# A minibinder on the Nop domain of nucleolar protein 56

The starting design is a 91-residue minibinder that lays its fifth helix and the preceding loop across a largely helical face of its target, the Nop domain of nucleolar protein 56 from Schizosaccharomyces pombe.

Target sequence: VAPNLAELIGEMVGARLISHAGSLTNLSKCPASTVQILGAEKALFRALKTRGNTPKYGIIYHSSFIGKAGAKNKGRISRFLANKCSIASRIDNFSDAPTTAFGQVLRRQVEERLNFFDT

Starting design: SESPAEKFLRELKKFLNTPELKKFMKDSKREGISLNEFVSRFVKLIQKNEKKFAGKIEKFLRNLPVFDPDETLEDRALSAALLSYAFLQKQ

Predicted structure:
Amino acid sequence: VAPNLAELIGEMVGARLISHAGSLTNLSKCPASTVQILGAEKALFRALKTRGNTPKYGIIYHSSFIGKAGAKNKGRISRFLANKCSIASRIDNFSDAPTTAFGQVLRRQVEERLNFFDT
Amino acid sequence: SESPAEKFLRELKKFLNTPELKKFMKDSKREGISLNEFVSRFVKLIQKNEKKFAGKIEKFLRNLPVFDPDETLEDRALSAALLSYAFLQKQ
């Protein structure tokens, strides 16, 4: 249903993001900063009340990219990944024809950034 | 009121509304170039004209929003290229 999002972040994580947002259309409306923390609303709410640090990630934590990142870079990679998920979801919502080509480009971009951070 | 899809299209059309990008989109459609070719050419065009486009791309990405301050011009141009190619395919 969202071929580029699934190509980028995996079918399971992509489906969870869509489900949590309510629809692909709703997910495509979300700012990237919101996509980053979908599924971590409890922690976000607590941080806002206490003026503490916002969570680094929610559902996107379960992507392989976050697991591969060094601890100090998980936040930066999470923000980068959330931006690409937002772009992918907008393209999937906009496009009439099923294709993974955009997702493939985005996935390579995340992989390259992840490798850069490890150096 | 304006739907998110309508806002996306409005912002994208506004971003593409320069002589250089209008010509680029027209030529790209006429030639039928692939996504990878389009992205490569688009990014090079933006890099060649950084002074003109760096601010315009930033504004476009912020208005969606999908802006990340840690991204390079190349990263941002790639994102803009993908969104522009999706638009080209709907034409």

On that binder helix, L82, L83, Y85 and A86 cover a hydrophobic patch formed by target I87, I91, F94, F102, V105 and L106. Nearby, binder D68, D70, E71 and D75 pair with the target's basic R79, K84 and R113.

All structures and binding outcomes here are computed, not measured. Each variant is made from and compared with the reference, the best design so far.

## The loop and the hydrophobic patch

V66E is expected to weaken the complex greatly. In the reference, this loop valine rests against target I87 and R90; with glutamate, no reliable binding arrangement emerges. Placing a charge against the nonpolar I87 is a likely cause.

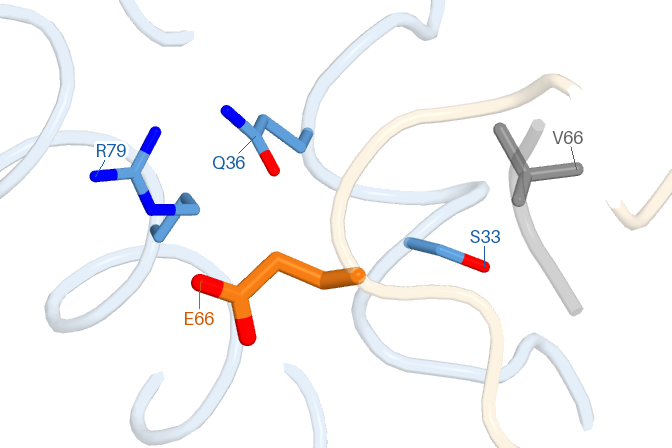
V66E near target S33, Q36 and R79, with the old binder laid onto the new pose, the old side chain gray, the new one orange and target residues blue. Throughout, dashed lines are the polar contacts of just the one model drawn; only those that persist from model to model count as bonds in the text.

When P65Y and S79W enter the binder together, predicted affinity falls sharply. The loop proline touches target P31, and the helix 5 serine hydrogen-bonds to target K84. With the aromatic replacements, the binder's placement becomes uncertain. Crowding is plausible, but either edit could be responsible.

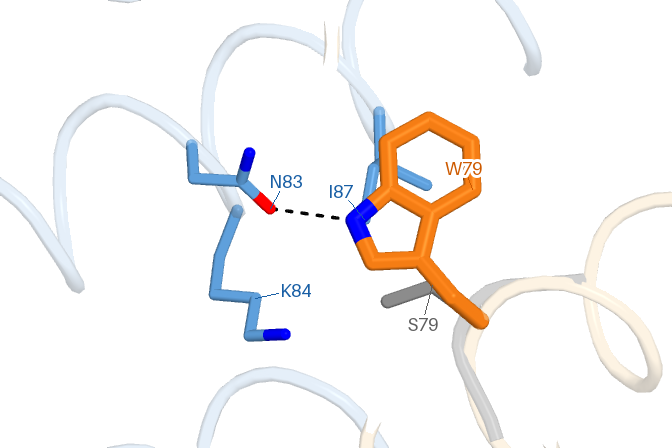
S79W beside target N83, K84 and I87.

The variant carrying L82K and F87I may well bind far less tightly than the reference. Binder L82 nestles among target F102, V105 and L106, whereas F87 only grazes target F94. The variant has no dependable pose. Burying lysine's charge is the more obvious suspect, although the edits are not separated.

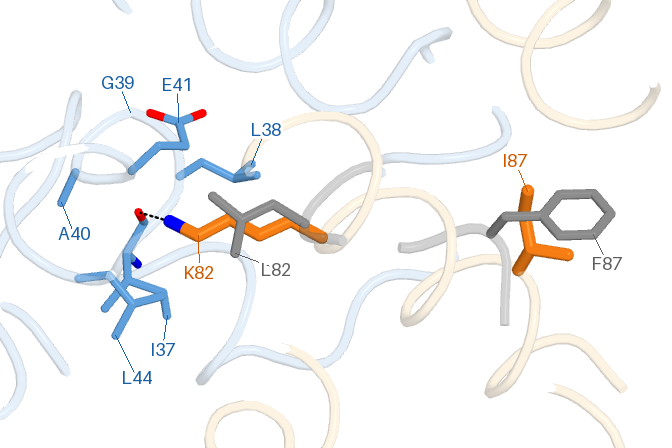
L82K and F87I with target I37, L38, G39, A40, E41 and L44, the old binder superimposed on the new pose.

Against the target, L35M is predicted to perform worse than the reference. The leucine reaches from helix 3 to target A101 and F102, while the methionine's contacts cannot be assigned with confidence. Both are hydrophobic, so leucine's branched shape may matter. The starting design remains the reference.

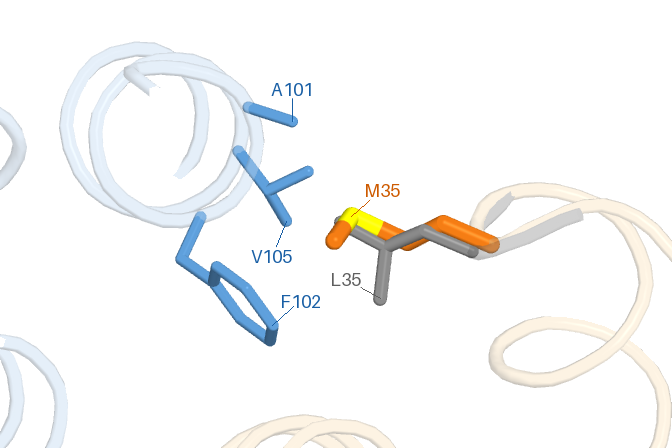
L35M alongside target A101, F102 and V105.

## The charged flank

In the modelled complex, Q47N with D75E leaves binding about the same. Position 47, on helix 3, makes no lasting target contact with either side chain. On helix 5, E75 keeps the aspartate's salt bridge to target R113 but lacks its hydrogen bond to Q109. Elsewhere, binder P4 and V66 gain contacts with target T25 and S86, while binder L9 leaves target F94. These shifts may cancel, and neither edit is kept.

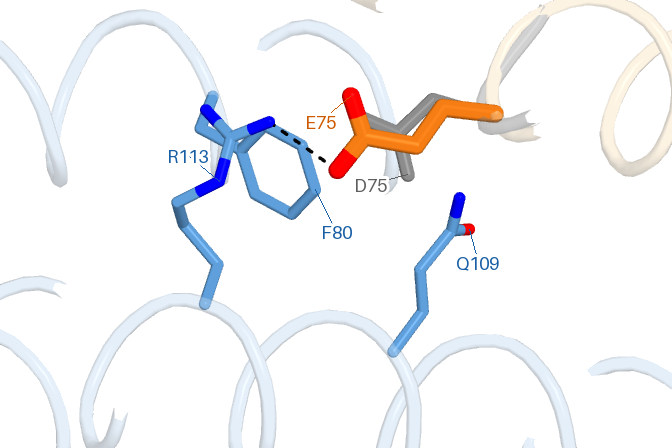
D75E with target F80, Q109 and R113.

Versus the reference, S79D is predicted to be the stronger binder. Serine's hydrogen bond to target K84 becomes a salt bridge, and the aspartate also leans on target I87. Binder P4 gains target T25, while binder E71 loses target F80. A compact acid facing a lysine plausibly explains the gain, and this variant becomes the reference.

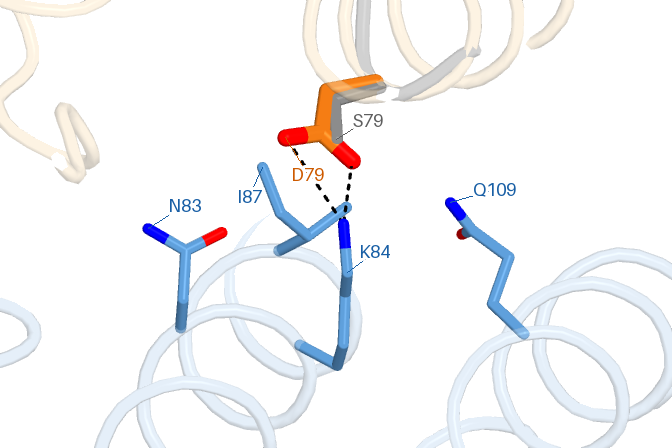
S79D among target N83, K84, I87 and Q109.

D70G together with D75E is expected to strengthen the complex greatly. Loop position 70 gives up its salt bridge to target R79, and the glycine only brushes R79 and R113. Position 75 bridges to target R113 before and after, and binder V66 gains target S86. These contacts do not explain so large a gain. Glycine may relax the loop, but although D75E changes little in its earlier pairing, neither edit is tested alone. Both pass into the new reference.

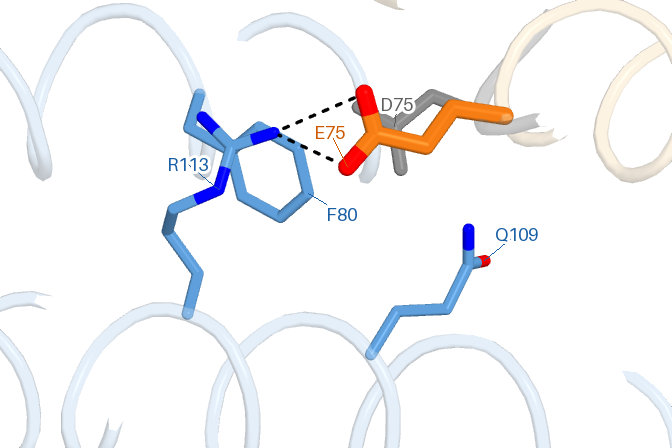
D75E, here in the variant with D70G, beside target F80, Q109 and R113.

## Along and beside helix 5

With F8I and Y85V in the binder, predicted affinity roughly holds. On helix 1, position 8 trades target F94 for R90, while binder A5 takes up contact with F94. On helix 5, valine still meets target F102, as tyrosine does. Among other shifts, a backbone hydrogen bond forms from binder G70 to target R113, and that from binder L64 to target R90 disappears. Neither aromatic ring seems essential, but the edits are not retained.

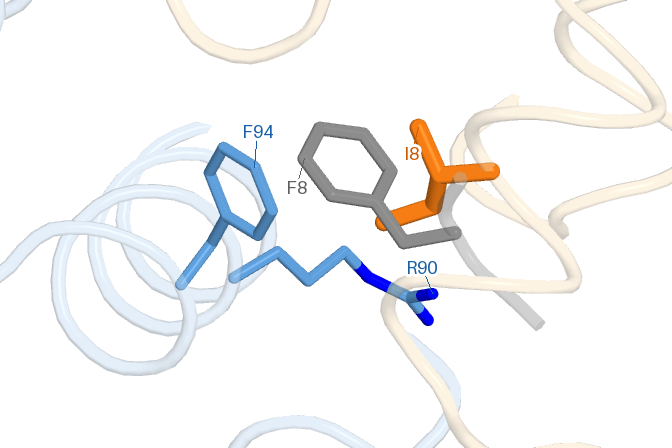
F8I next to target R90 and F94.

Taken alone, A86W may well make predicted binding far weaker. The alanine fits against target I91 and F102, and with tryptophan the binder finds no convincing placement. There is probably too little room for an indole ring where the helix lies so close to the target.

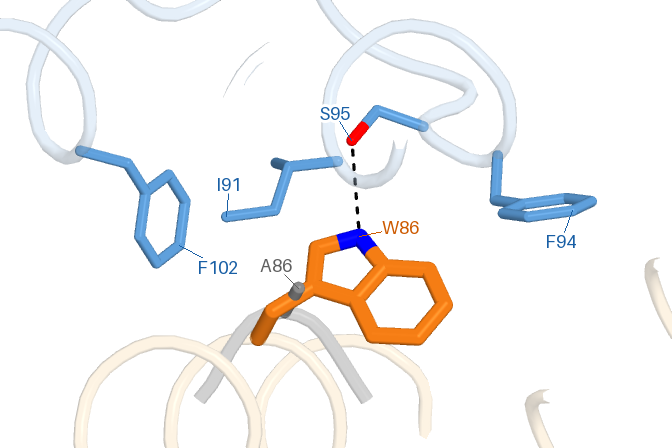
A86W with target I91, F94, S95 and F102.

Against the target, D79E is computed to perform far worse than the reference. Aspartate pairs with target K84 and touches I87, whereas glutamate leaves the pose unresolved. Their charge is the same, so the extra methylene appears to be the problem. A tight site would also fit the result for the variant containing S79W.

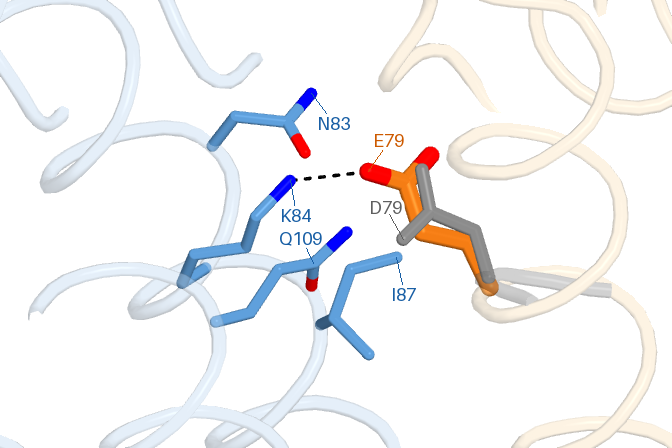
D79E among target N83, K84, I87 and Q109.

## Loop residues and the leucines of helix 5

According to the predictions, F67Y greatly decreases binding. Either ring makes only glancing contact with target N83. Binder P69 gains target R79, while binder L35 and V66 lose target V105 and S86, respectively. The added hydroxyl might disturb the loop, but the contacts offer no clear explanation.

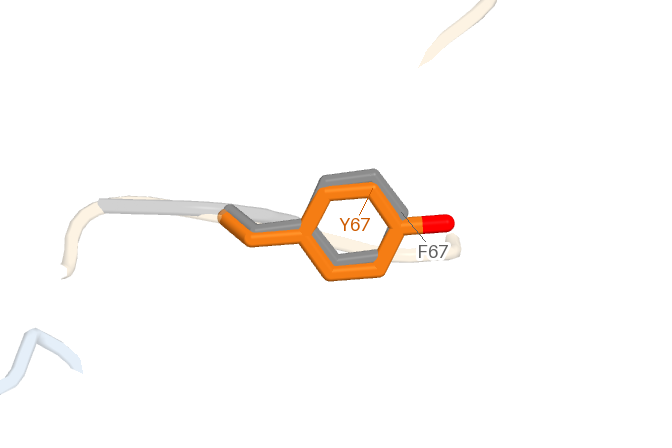
F67Y, with no target residue close enough to be drawn.

Versus the reference, L82H is predicted to be a much weaker binder. Leucine's fit against target F102, V105 and L106 gives way to an uncertain pose. This single edit suggests that the patch tolerates a polar side chain poorly, in keeping with the variant containing L82K. The reference is unchanged.

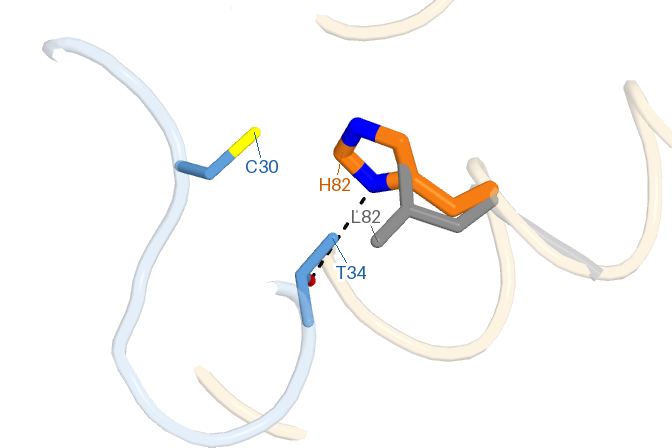
L82H with target C30 and T34, the old binder overlaid on the new pose.

P65G is expected to strengthen the complex. Proline touches target P31 and makes a backbone hydrogen bond to target R90; glycine instead forms a main-chain hydrogen bond with the backbone of target A32. Binder E71 regains target F80, and binder L35 loses target V105. Removing the proline ring frees a backbone NH and loosens the chain, which may permit the new bond. This variant becomes the reference.

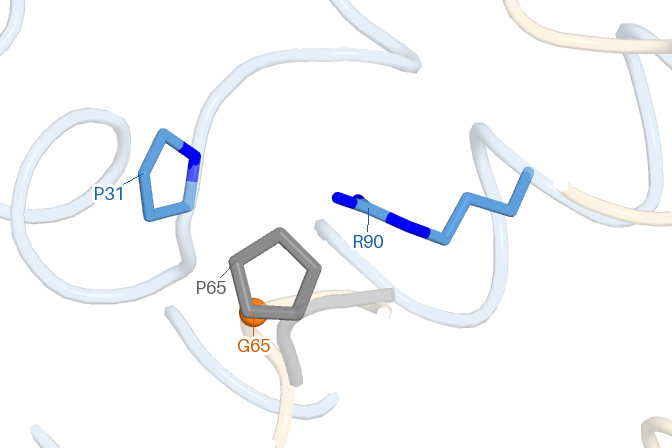
P65G near target P31 and R90.

When G65F and L78N are introduced, predicted affinity falls. F65 keeps the backbone bond to target A32 and adds contact with P31, but N78 scarcely reaches target Q109, on which the leucine rests. Among other changes, binder D68 loses its salt bridge to target R79. Poorer packing at 78 or a less pliable loop could account for the decline, and neither edit is kept.

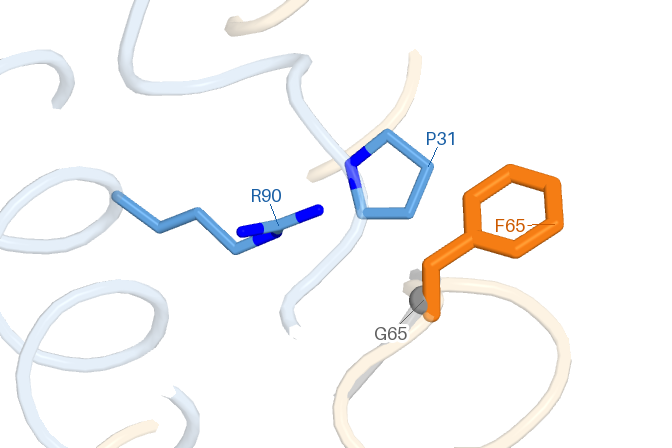
G65F near target P31 and R90.

## The interface as a whole

The best design overall carries P65G, D70G, D75E and S79D. It is predicted to bind far better than the starting design, with a confidently modelled interface.

Final design: SESPAEKFLRELKKFLNTPELKKFMKDSKREGISLNEFVSRFVKLIQKNEKKFAGKIEKFLRNLGVFDPGETLEERALDAALLSYAFLQKQ

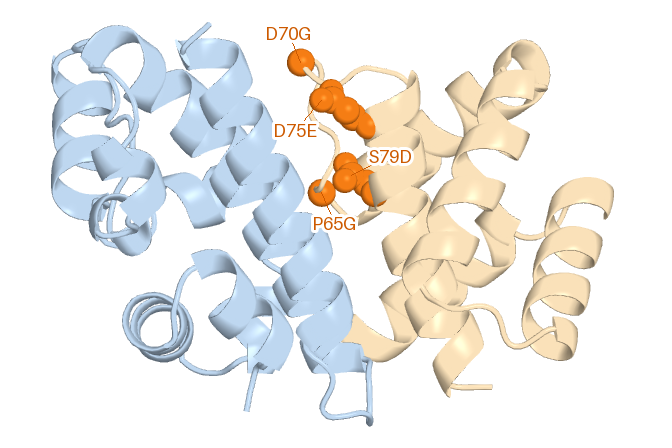
The final complex, with the target pale blue, the binder pale orange and side chains that differ from the start as orange spheres.

The predictions favor a binder that meets the target's hydrophobic patch with closely fitting nonpolar side chains: leucine at 82 and 35, valine at 66 and a small alanine at 86, alongside the unvaried L83. On the basic flank they favor acids, with D68 facing target R79, E71 and a short aspartate at 79 facing K84, and E75 facing R113. In the loop, they favor glycine at 65, phenylalanine at 67, and glycine at 70 in combination with E75.

Binder positions 8 and 85 appear to accept smaller hydrophobic residues. The changes to avoid, by these predictions, are charge or polarity at 66 and 82, bulk at 86, extra length at 79, methionine at 35 and a ring hydroxyl at 67.